# Sequence changes in a minibinder against the exodeoxyribonuclease 7 small subunit

The target is the small subunit of exodeoxyribonuclease 7 from Candidatus Kryptonia, and the binder is a minibinder of 93 residues.

Target sequence: MAKKNEAEEIENLTFEQALRELQVIVEKLEAGEVSLDEAIEMYERGVKLSKYCMDKLLQAELRIKKIVKDELRGFTLIDFDDLNNKF

Starting design, the first working design: MSLSEFGEFLAELGEALGELIEEELEGADEDTDIEEAILLIQAILIFRRLLRQFQAIFSSEGRPYSFEAVEDLLEELFRIIRRLRRRRRRRRR

Backbone model:
């Protein structure tokens, strides 16, 4: 089922849309009103959506950490040299 | 707590977190609040831990996680998001 060029490919979803689809998948699986084949497809899609969301969060984390690091670098580079002299 | 409730909390908190992230990245060159950025990183890390617990549900094992731990993480995430929203409201005043 991966990469059938469907309009709803995971890579085109926003983070929020992917989470909403995960919510719907879990609701349907918990209700138990799906066939075995449908359940398997939903499990597979759930794994892909979860991975996508984690990757999105990782990219956001790295960008924010870089912003913080750049702000602190302007402040701490001089302090680091002084600390290296232990004074 | 049921799986559906966990999914609903993730969707709701994820929307709030996504909004906070977008605002932070769009406004990075105006007035970066280092403390807010650190809190946001903490919220992201907690949400990723929640997602790993959620992803385990889709494994063949079925019950690899504890709802007790999930509830603690959800509560911590909610507190951080509330704090971030309060700080941003004060800065806009």

Every statement about binding here rests on a computed score for the interface, and the structures are modelled too; nothing has been measured.

## 1. S4Y, E12W, F58I

Given S4Y, E12W and F58I together, the mutant is expected to fall far short of the working design in binding the target. A mutant replaces the working design only when its predicted binding is better, so this one is set aside. In the working design, S4 on helix 1 hydrogen-bonds to the target's E30 through both backbone and side chain, E12 lies loosely near R20, and F58 on helix 2 rests against L22, V26 and Y43. The mutant has no reliable modelled pose, so its new contacts cannot be read, and the three changes cannot be told apart.

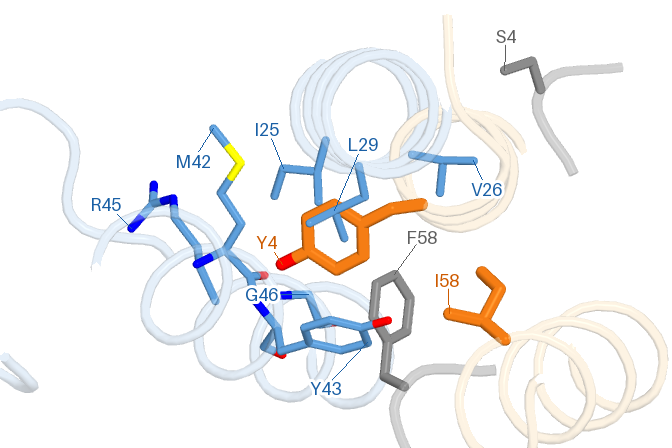
Close-up of S4Y and F58I laid onto the earlier design's pose, with old side chains in gray, new ones in orange and the target's I25, V26, L29, M42, Y43, R45 and G46 in blue. Each close-up shows one of several predicted models, with close polar atoms joined by dashes; the discussion ignores those that don't recur across predictions.

## 2. E15I

E15I leaves the binder's predicted hold on the target about as it was, and the working design stays. On helix 1, E15 touches the target's E16 and forms a salt bridge with R20. I15 cannot pair with that charge, yet it still lies against both residues. Nonpolar contact with the long side chain of R20 probably makes up for the lost salt bridge.

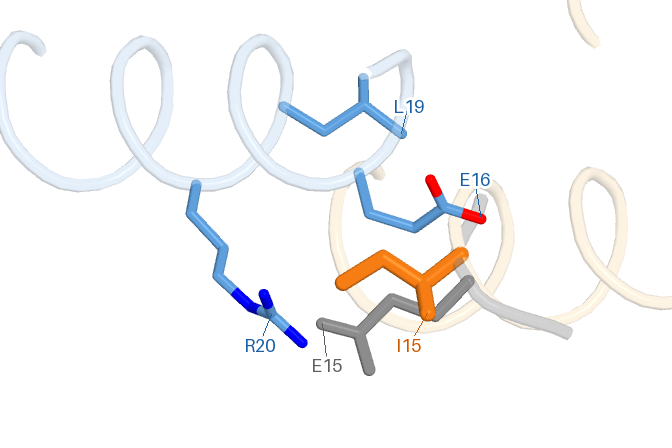
Close-up of E15I beside the target's E16, L19 and R20.

## 3. L17M, L25R, F54V

Against the target, the form with L17M, L25R and F54V is predicted to perform far worse than the working design, which is kept. L17 and L25 are on helix 1, the first only grazing the target's L57 and the second resting on R63. F54, on helix 2, covers L22 and V26. No trustworthy pose emerges for the mutant. L25R is one plausible culprit, since it brings a positive charge towards the positive R63, but the other two changes may matter as much.

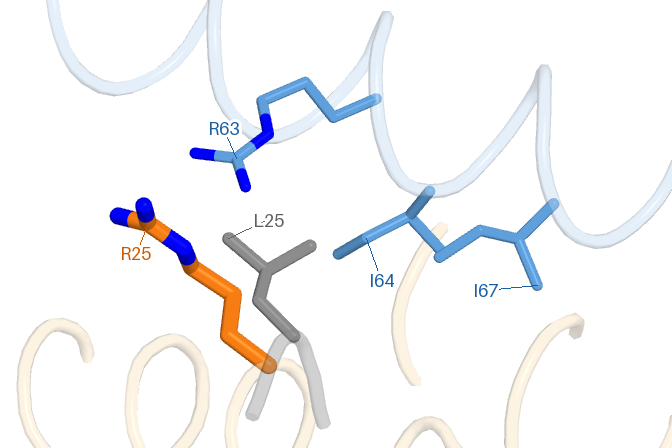
Close-up of L25R laid onto the earlier design's pose, with the target's R63, I64 and I67.

## 4. F47I

Here's the takeaway for F47I: predicted binding deteriorates badly, and the change is dropped. F47 sits on helix 2 and makes contact with the target's F15, L19 and L57, a wholly nonpolar group. With isoleucine there, the model no longer settles on a dependable pose. Because this is a single change, the loss belongs to it alone. Isoleucine is smaller and has no aromatic ring, so it probably fills the space among these residues less well.

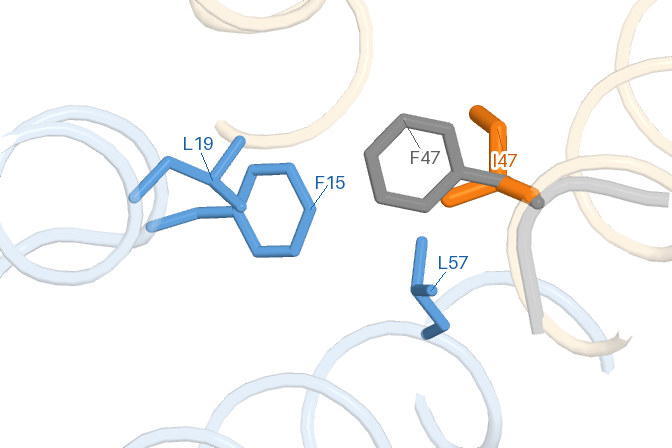
Close-up of F47I beside the target's F15, L19 and L57.

## 5. F78A

Basically, F78A pushes predicted binding nowhere, and the working design is unchanged. F78 is on helix 3 and has no lasting contact with the target; neither does A78. The one recorded difference is at A28, in the loop between helices 1 and 2, which no longer touches the target's I67. With no direct contact at stake, a neutral result is unsurprising.

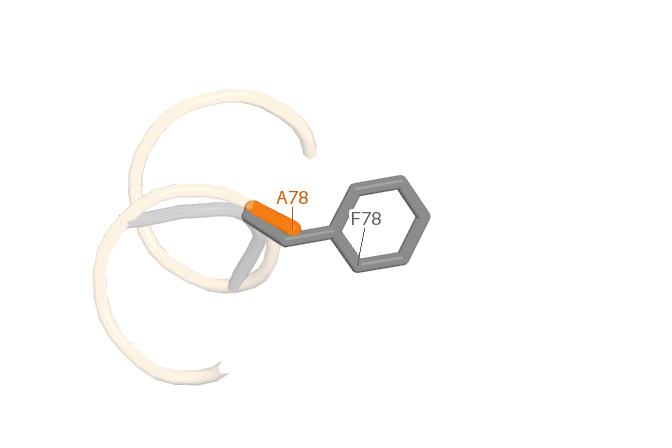
Close-up of F78A, where no target residue is close enough to be drawn.

## 6. A11Q

Given A11Q, the mutant is expected to roughly equal the working design in binding the target, so nothing is carried forward. A11, on helix 1, touches the target's L19, R20 and Q23; Q11 keeps only R20. Elsewhere, binder residue T32 reaches I67, I34 exchanges V68 for L72, and F58 adds L29. These small gains may offset what is lost at position 11.

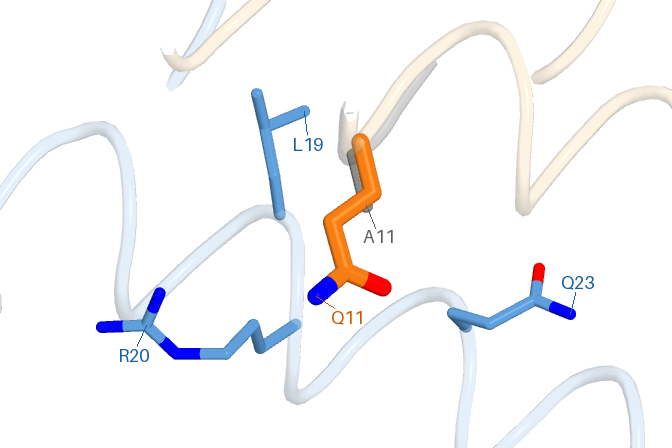
Close-up of A11Q beside the target's L19, R20 and Q23.

## 7. I21G, A37L, Q55E

The trio I21G, A37L and Q55E leaves the binder's predicted hold on the target far looser, and the working design remains. I21 on helix 1 leans on the target's A60, A37 on helix 2 lies lightly near I64 and V68, and Q55, also on helix 2, touches S50. The mutant yields no dependable pose. Glycine has no side chain to offer A60 and tends to loosen a helix, so I21G may contribute, though the trio hides each share.

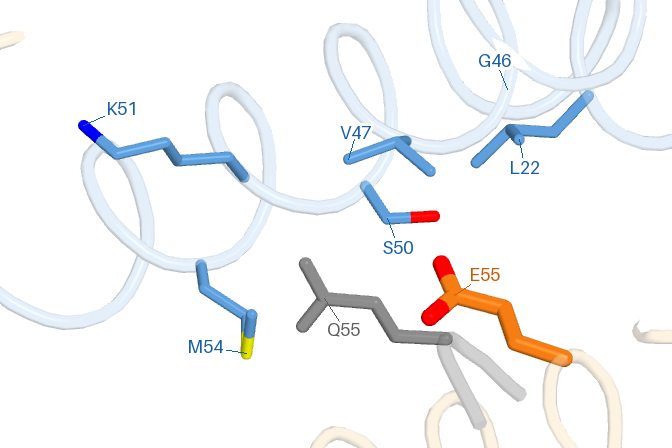
Close-up of Q55E laid onto the earlier design's pose, with the target's L22, G46, V47, S50, K51 and M54.

## 8. E8R, T32V, Q55A

Against the target, the form with E8R, T32V and Q55A is predicted to perform better than the working design. All three changes are carried forward. On helix 1, R8 stays as loosely placed near the target's Q23 as E8 was. In the loop, T32 touches E71, while V32 touches both E71 and I67. On helix 2, A55 has only a faint contact with S50. Binder residue I21 also picks up I64. Nonpolar valine suits I67, which may help, but no mutant separates the three changes.

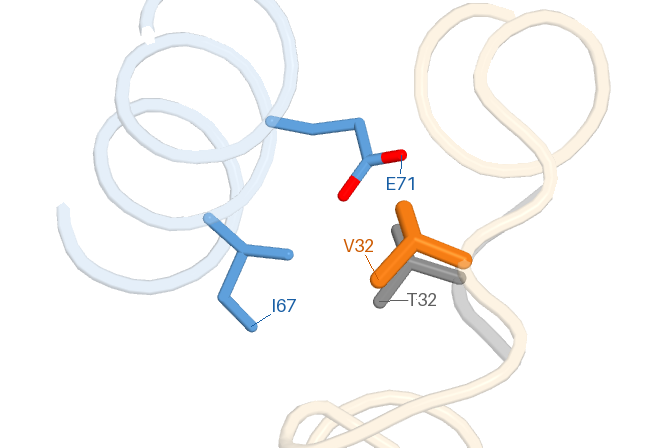
Close-up of T32V beside the target's I67 and E71.

## 9. F58L

Here's the takeaway for F58L: predicted binding improves again, and L58 joins R8, V32 and A55 in the working design. Before the change, F58 on helix 2 touches the target's L22, I25, Y43 and G46. L58 gives up L22 and I25, keeps Y43 and G46, and adds V47. Away from the site, binder residue L3 regains V26 and A11 regains L19, while I21 loses I64. Leucine is smaller than phenylalanine and still nonpolar, so it may simply fit better here. The gain comes from this change alone.

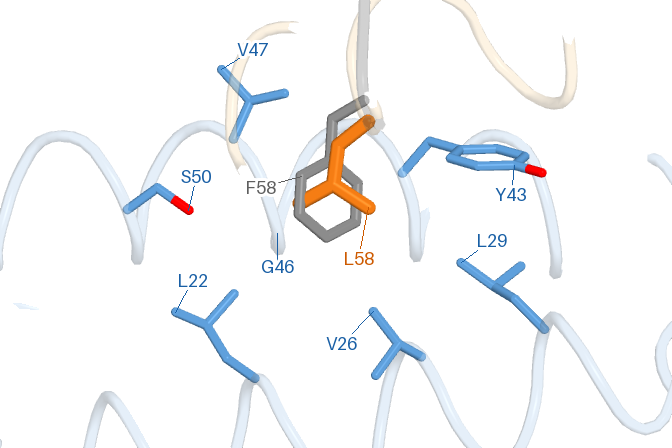
Close-up of F58L beside the target's L22, V26, L29, Y43, G46, V47 and S50.

## 10. G18Q, I41Q, F47W

Basically, G18Q, I41Q and F47W together push predicted binding sharply downward, and none is kept. On helix 1, Q18 gains contact with the target's F15. On helix 2, W47 holds F15, L19 and L57 and adds C53, and nearby L51 gains S50. I41, however, had firm contact with I64 and K65, whereas Q41 has only faint ones. Polar glutamine is a poor partner for I64, which makes I41Q a reasonable suspect, but not a proven one.

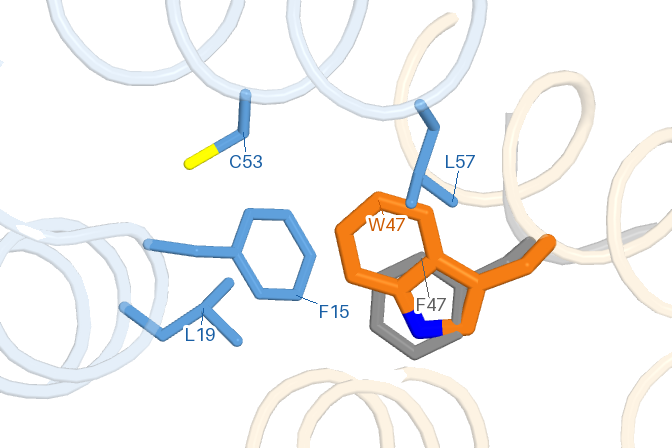
Close-up of F47W beside the target's F15, L19, C53 and L57.

## 11. L25E, L45M, L58I

Given L25E, L45M and L58I, the mutant is expected to fall short of the working design in binding the target, and the design stands. On helix 1, E25 keeps contact with the target's R63 and adds a salt bridge to it. On helix 2, M45 loses most of its contact with E61, while I58 touches the same Y43, G46 and V47 as L58. Binder residue I21 even regains I64. These contacts do not account for the decline, and the changes cannot be separated.

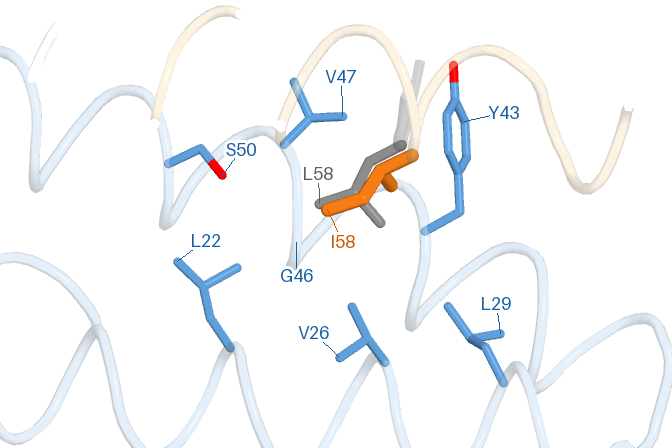
Close-up of L58I beside the target's L22, V26, L29, Y43, G46, V47 and S50.

## 12. G7W, L10V, L25F

The combination of G7W, L10V and L25F leaves the binder's predicted hold on the target far looser, so it is discarded. All three positions are on helix 1. W7 makes new contacts with the target's L19, L22 and Q23, and its side chain hydrogen-bonds to the backbone of L19. F25 spreads from R63 alone to A60, I64 and I67 as well. V10 has no lasting contact, and binder residues A11 and A28 lose L19 and I67. Tryptophan is far larger than glycine and may disturb its surroundings; more contacts do not guarantee a better prediction.

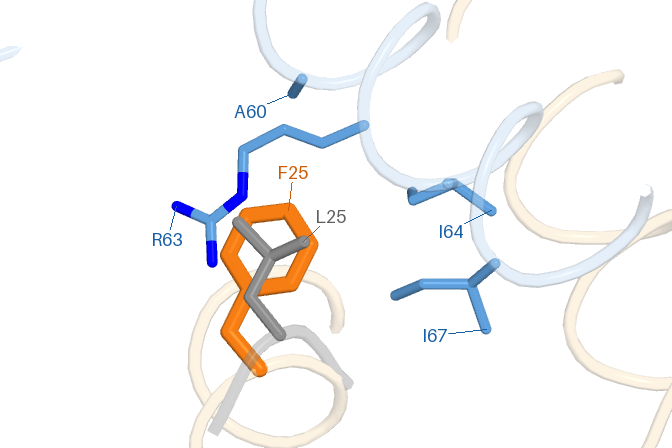
Close-up of L25F beside the target's A60, R63, I64 and I67.

## 13. L25I

Against the target, the L25I form is predicted to perform about on a par with the working design, which is retained. On helix 1, I25 rests on the target's R63 just as L25 does, and binder residue I21 picks up I64. The two side chains are alike in size and both nonpolar, which probably explains why the exchange matters so little.

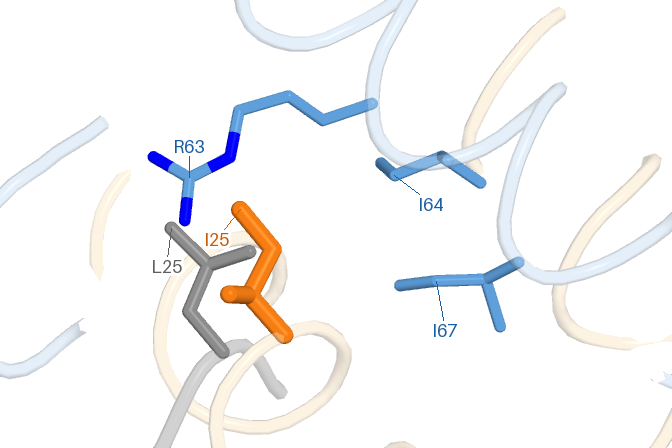
Close-up of L25I beside the target's R63, I64 and I67.

## 14. S4R

Here's the takeaway for S4R: predicted binding holds roughly steady, and serine stays in the working design. S4, near the start of helix 1, touches the target's E27 and hydrogen-bonds to E30 through backbone and side chain. R4 lies against both E27 and E30, but neither hydrogen bond remains. Attraction between the positive arginine and these two negative residues probably compensates.

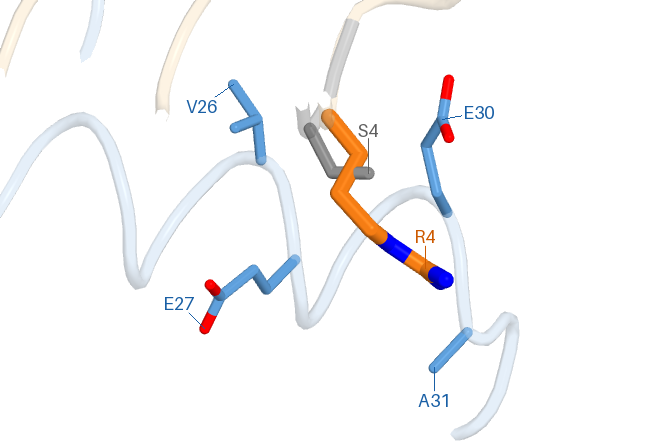
Close-up of S4R beside the target's V26, E27, E30 and A31.

## 15. S2Y, R8A, R52E

Basically, S2Y, R8A and R52E push predicted binding nowhere much, and the working design keeps its own residues. At the binder's start, Y2 gains firmer contact with the target's E30. On helix 1, A8 loses most of R8's contact with Q23, and A11 loses L19. On helix 2, E52 settles against M54, which R52 only grazes. Gains and losses may cancel, though the combined result cannot show it.

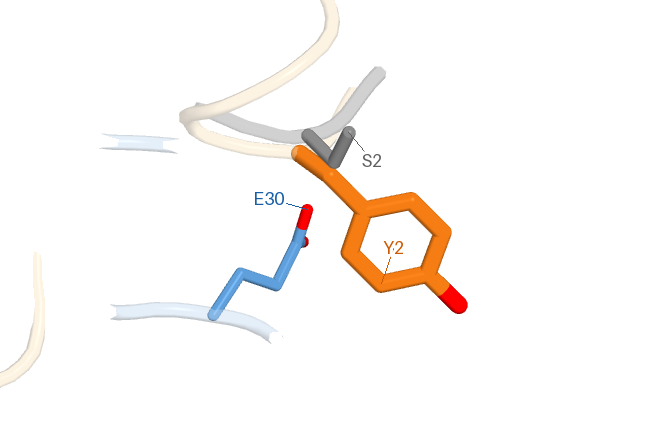
Close-up of S2Y beside the target's E30.

## 16. A56E

Given A56E, the mutant is expected to bind the target about as well as the working design, which is left alone. A56 is on helix 2 but has no lasting contact with the target, and E56 has none either. Adding a negative charge here therefore probably has little to act on.

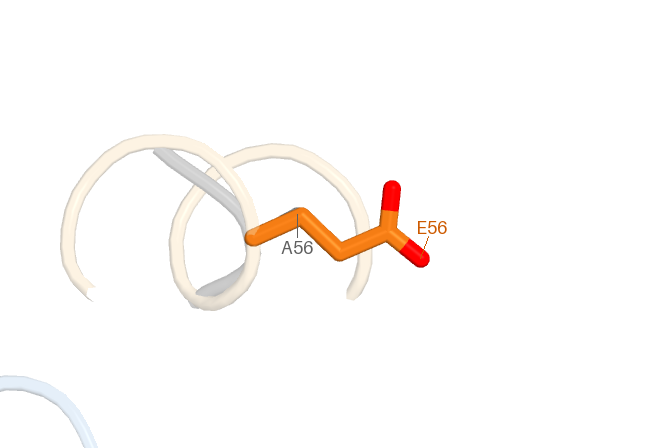
Close-up of A56E, where no target residue is close enough to be drawn.

## 17. L10I, L51V, F54L

The set L10I, L51V and F54L leaves the binder's predicted hold on the target about as it was, and none is adopted. On helix 1, I10 grazes the target's L19 as L10 does. On helix 2, V51 keeps M54 but trades C53 for S50, and L54 still covers L22 and V26. Binder residue R48 loses L58 and its salt bridge with E61 but gains M54, as does R52; the backbone of G62 hydrogen-bonds to Y43. All three replacements remain nonpolar, which may be why the interface tolerates them.

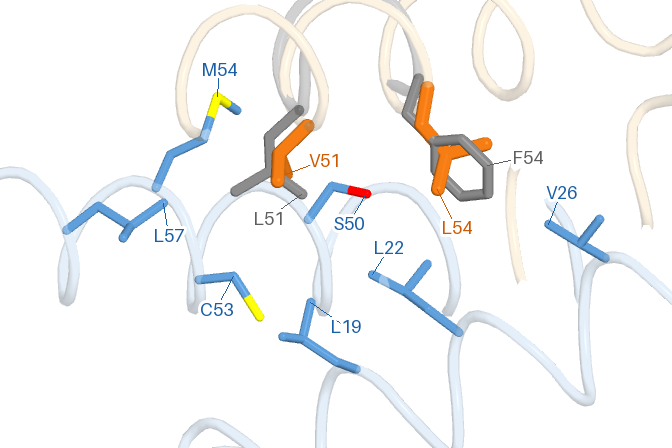
Close-up of L51V and F54L beside the target's L19, L22, V26, S50, C53, M54 and L57.

## 18. L3I, I34M, L51I

Against the target, the form with L3I, I34M and L51I is predicted to perform far worse than the working design, which survives intact. On helix 1, I3 keeps the target's V26 but loses the backbone hydrogen bond to E30. On helix 2, M34 keeps V68 and exchanges E71 for L72, while I51 holds C53 and M54 and adds S50. The lost hydrogen bond may contribute, but the contacts look too well preserved to explain so large a drop.

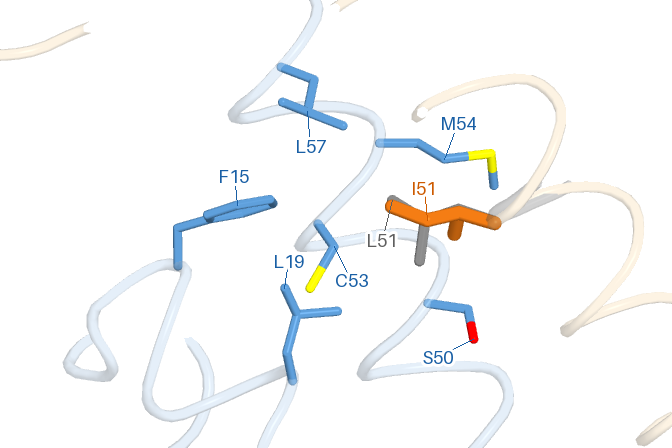
Close-up of L51I beside the target's F15, L19, S50, C53, M54 and L57.

## The final design

The best design overall is the working design reached with F58L, which carries E8R, T32V, Q55A and F58L. It is predicted to bind far better than the starting design.

Final design: MSLSEFGRFLAELGEALGELIEEELEGADEDVDIEEAILLIQAILIFRRLLRQFAAILSSEGRPYSFEAVEDLLEELFRIIRRLRRRRRRRRR

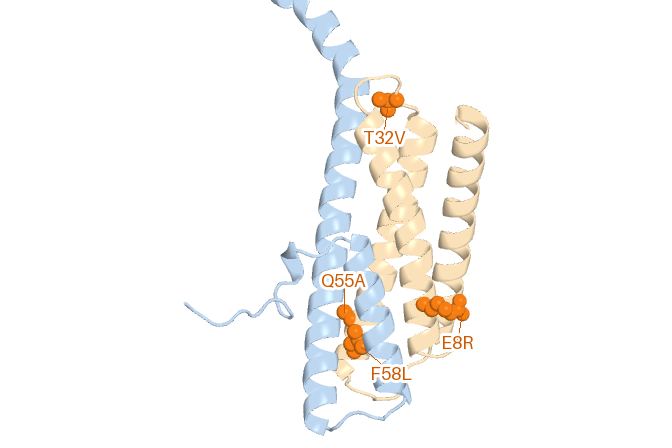
The whole final complex, with the target in pale blue, the binder in pale orange and the side chains that differ from the start as orange spheres.

## What this target wants from a binder

The predictions favor a largely nonpolar helix 2, with charged and polar contacts around it. Position 47 is the clearest requirement: phenylalanine meets the target's F15, L19 and L57, and isoleucine alone costs a great deal. Tryptophan appears only in a losing combination, so its own effect is open. At position 58, beside Y43, G46 and V47, leucine is favored over phenylalanine; isoleucine is unresolved.

Position 54 needs a nonpolar side chain against L22 and V26, and leucine is tolerated there alongside other changes. Position 41 probably calls for a nonpolar residue against I64, though glutamine was tried only in company. At position 51, valine is tolerated within a group, while isoleucine falls within a losing one.

On helix 1, position 25 accepts leucine or isoleucine beside R63. Arginine, glutamate and phenylalanine all occur in losing combinations, so they are risky rather than excluded. Position 4 can use serine or arginine near E27 and E30, and position 15 can use glutamate or isoleucine near R20. Position 11 tolerates alanine or glutamine. In the loop, valine at position 32 meets I67 and E71 and belongs to a favorable group, without proven credit of its own.

Positions 56 and 78 lie away from the target and offer little leverage. What the predictions advise against is shrinking F47, and, more tentatively, placing glycine at position 21 or tryptophan at position 7. They also caution against judging a change by its contacts alone, because several mutants keep or gain contacts and are still predicted to bind worse.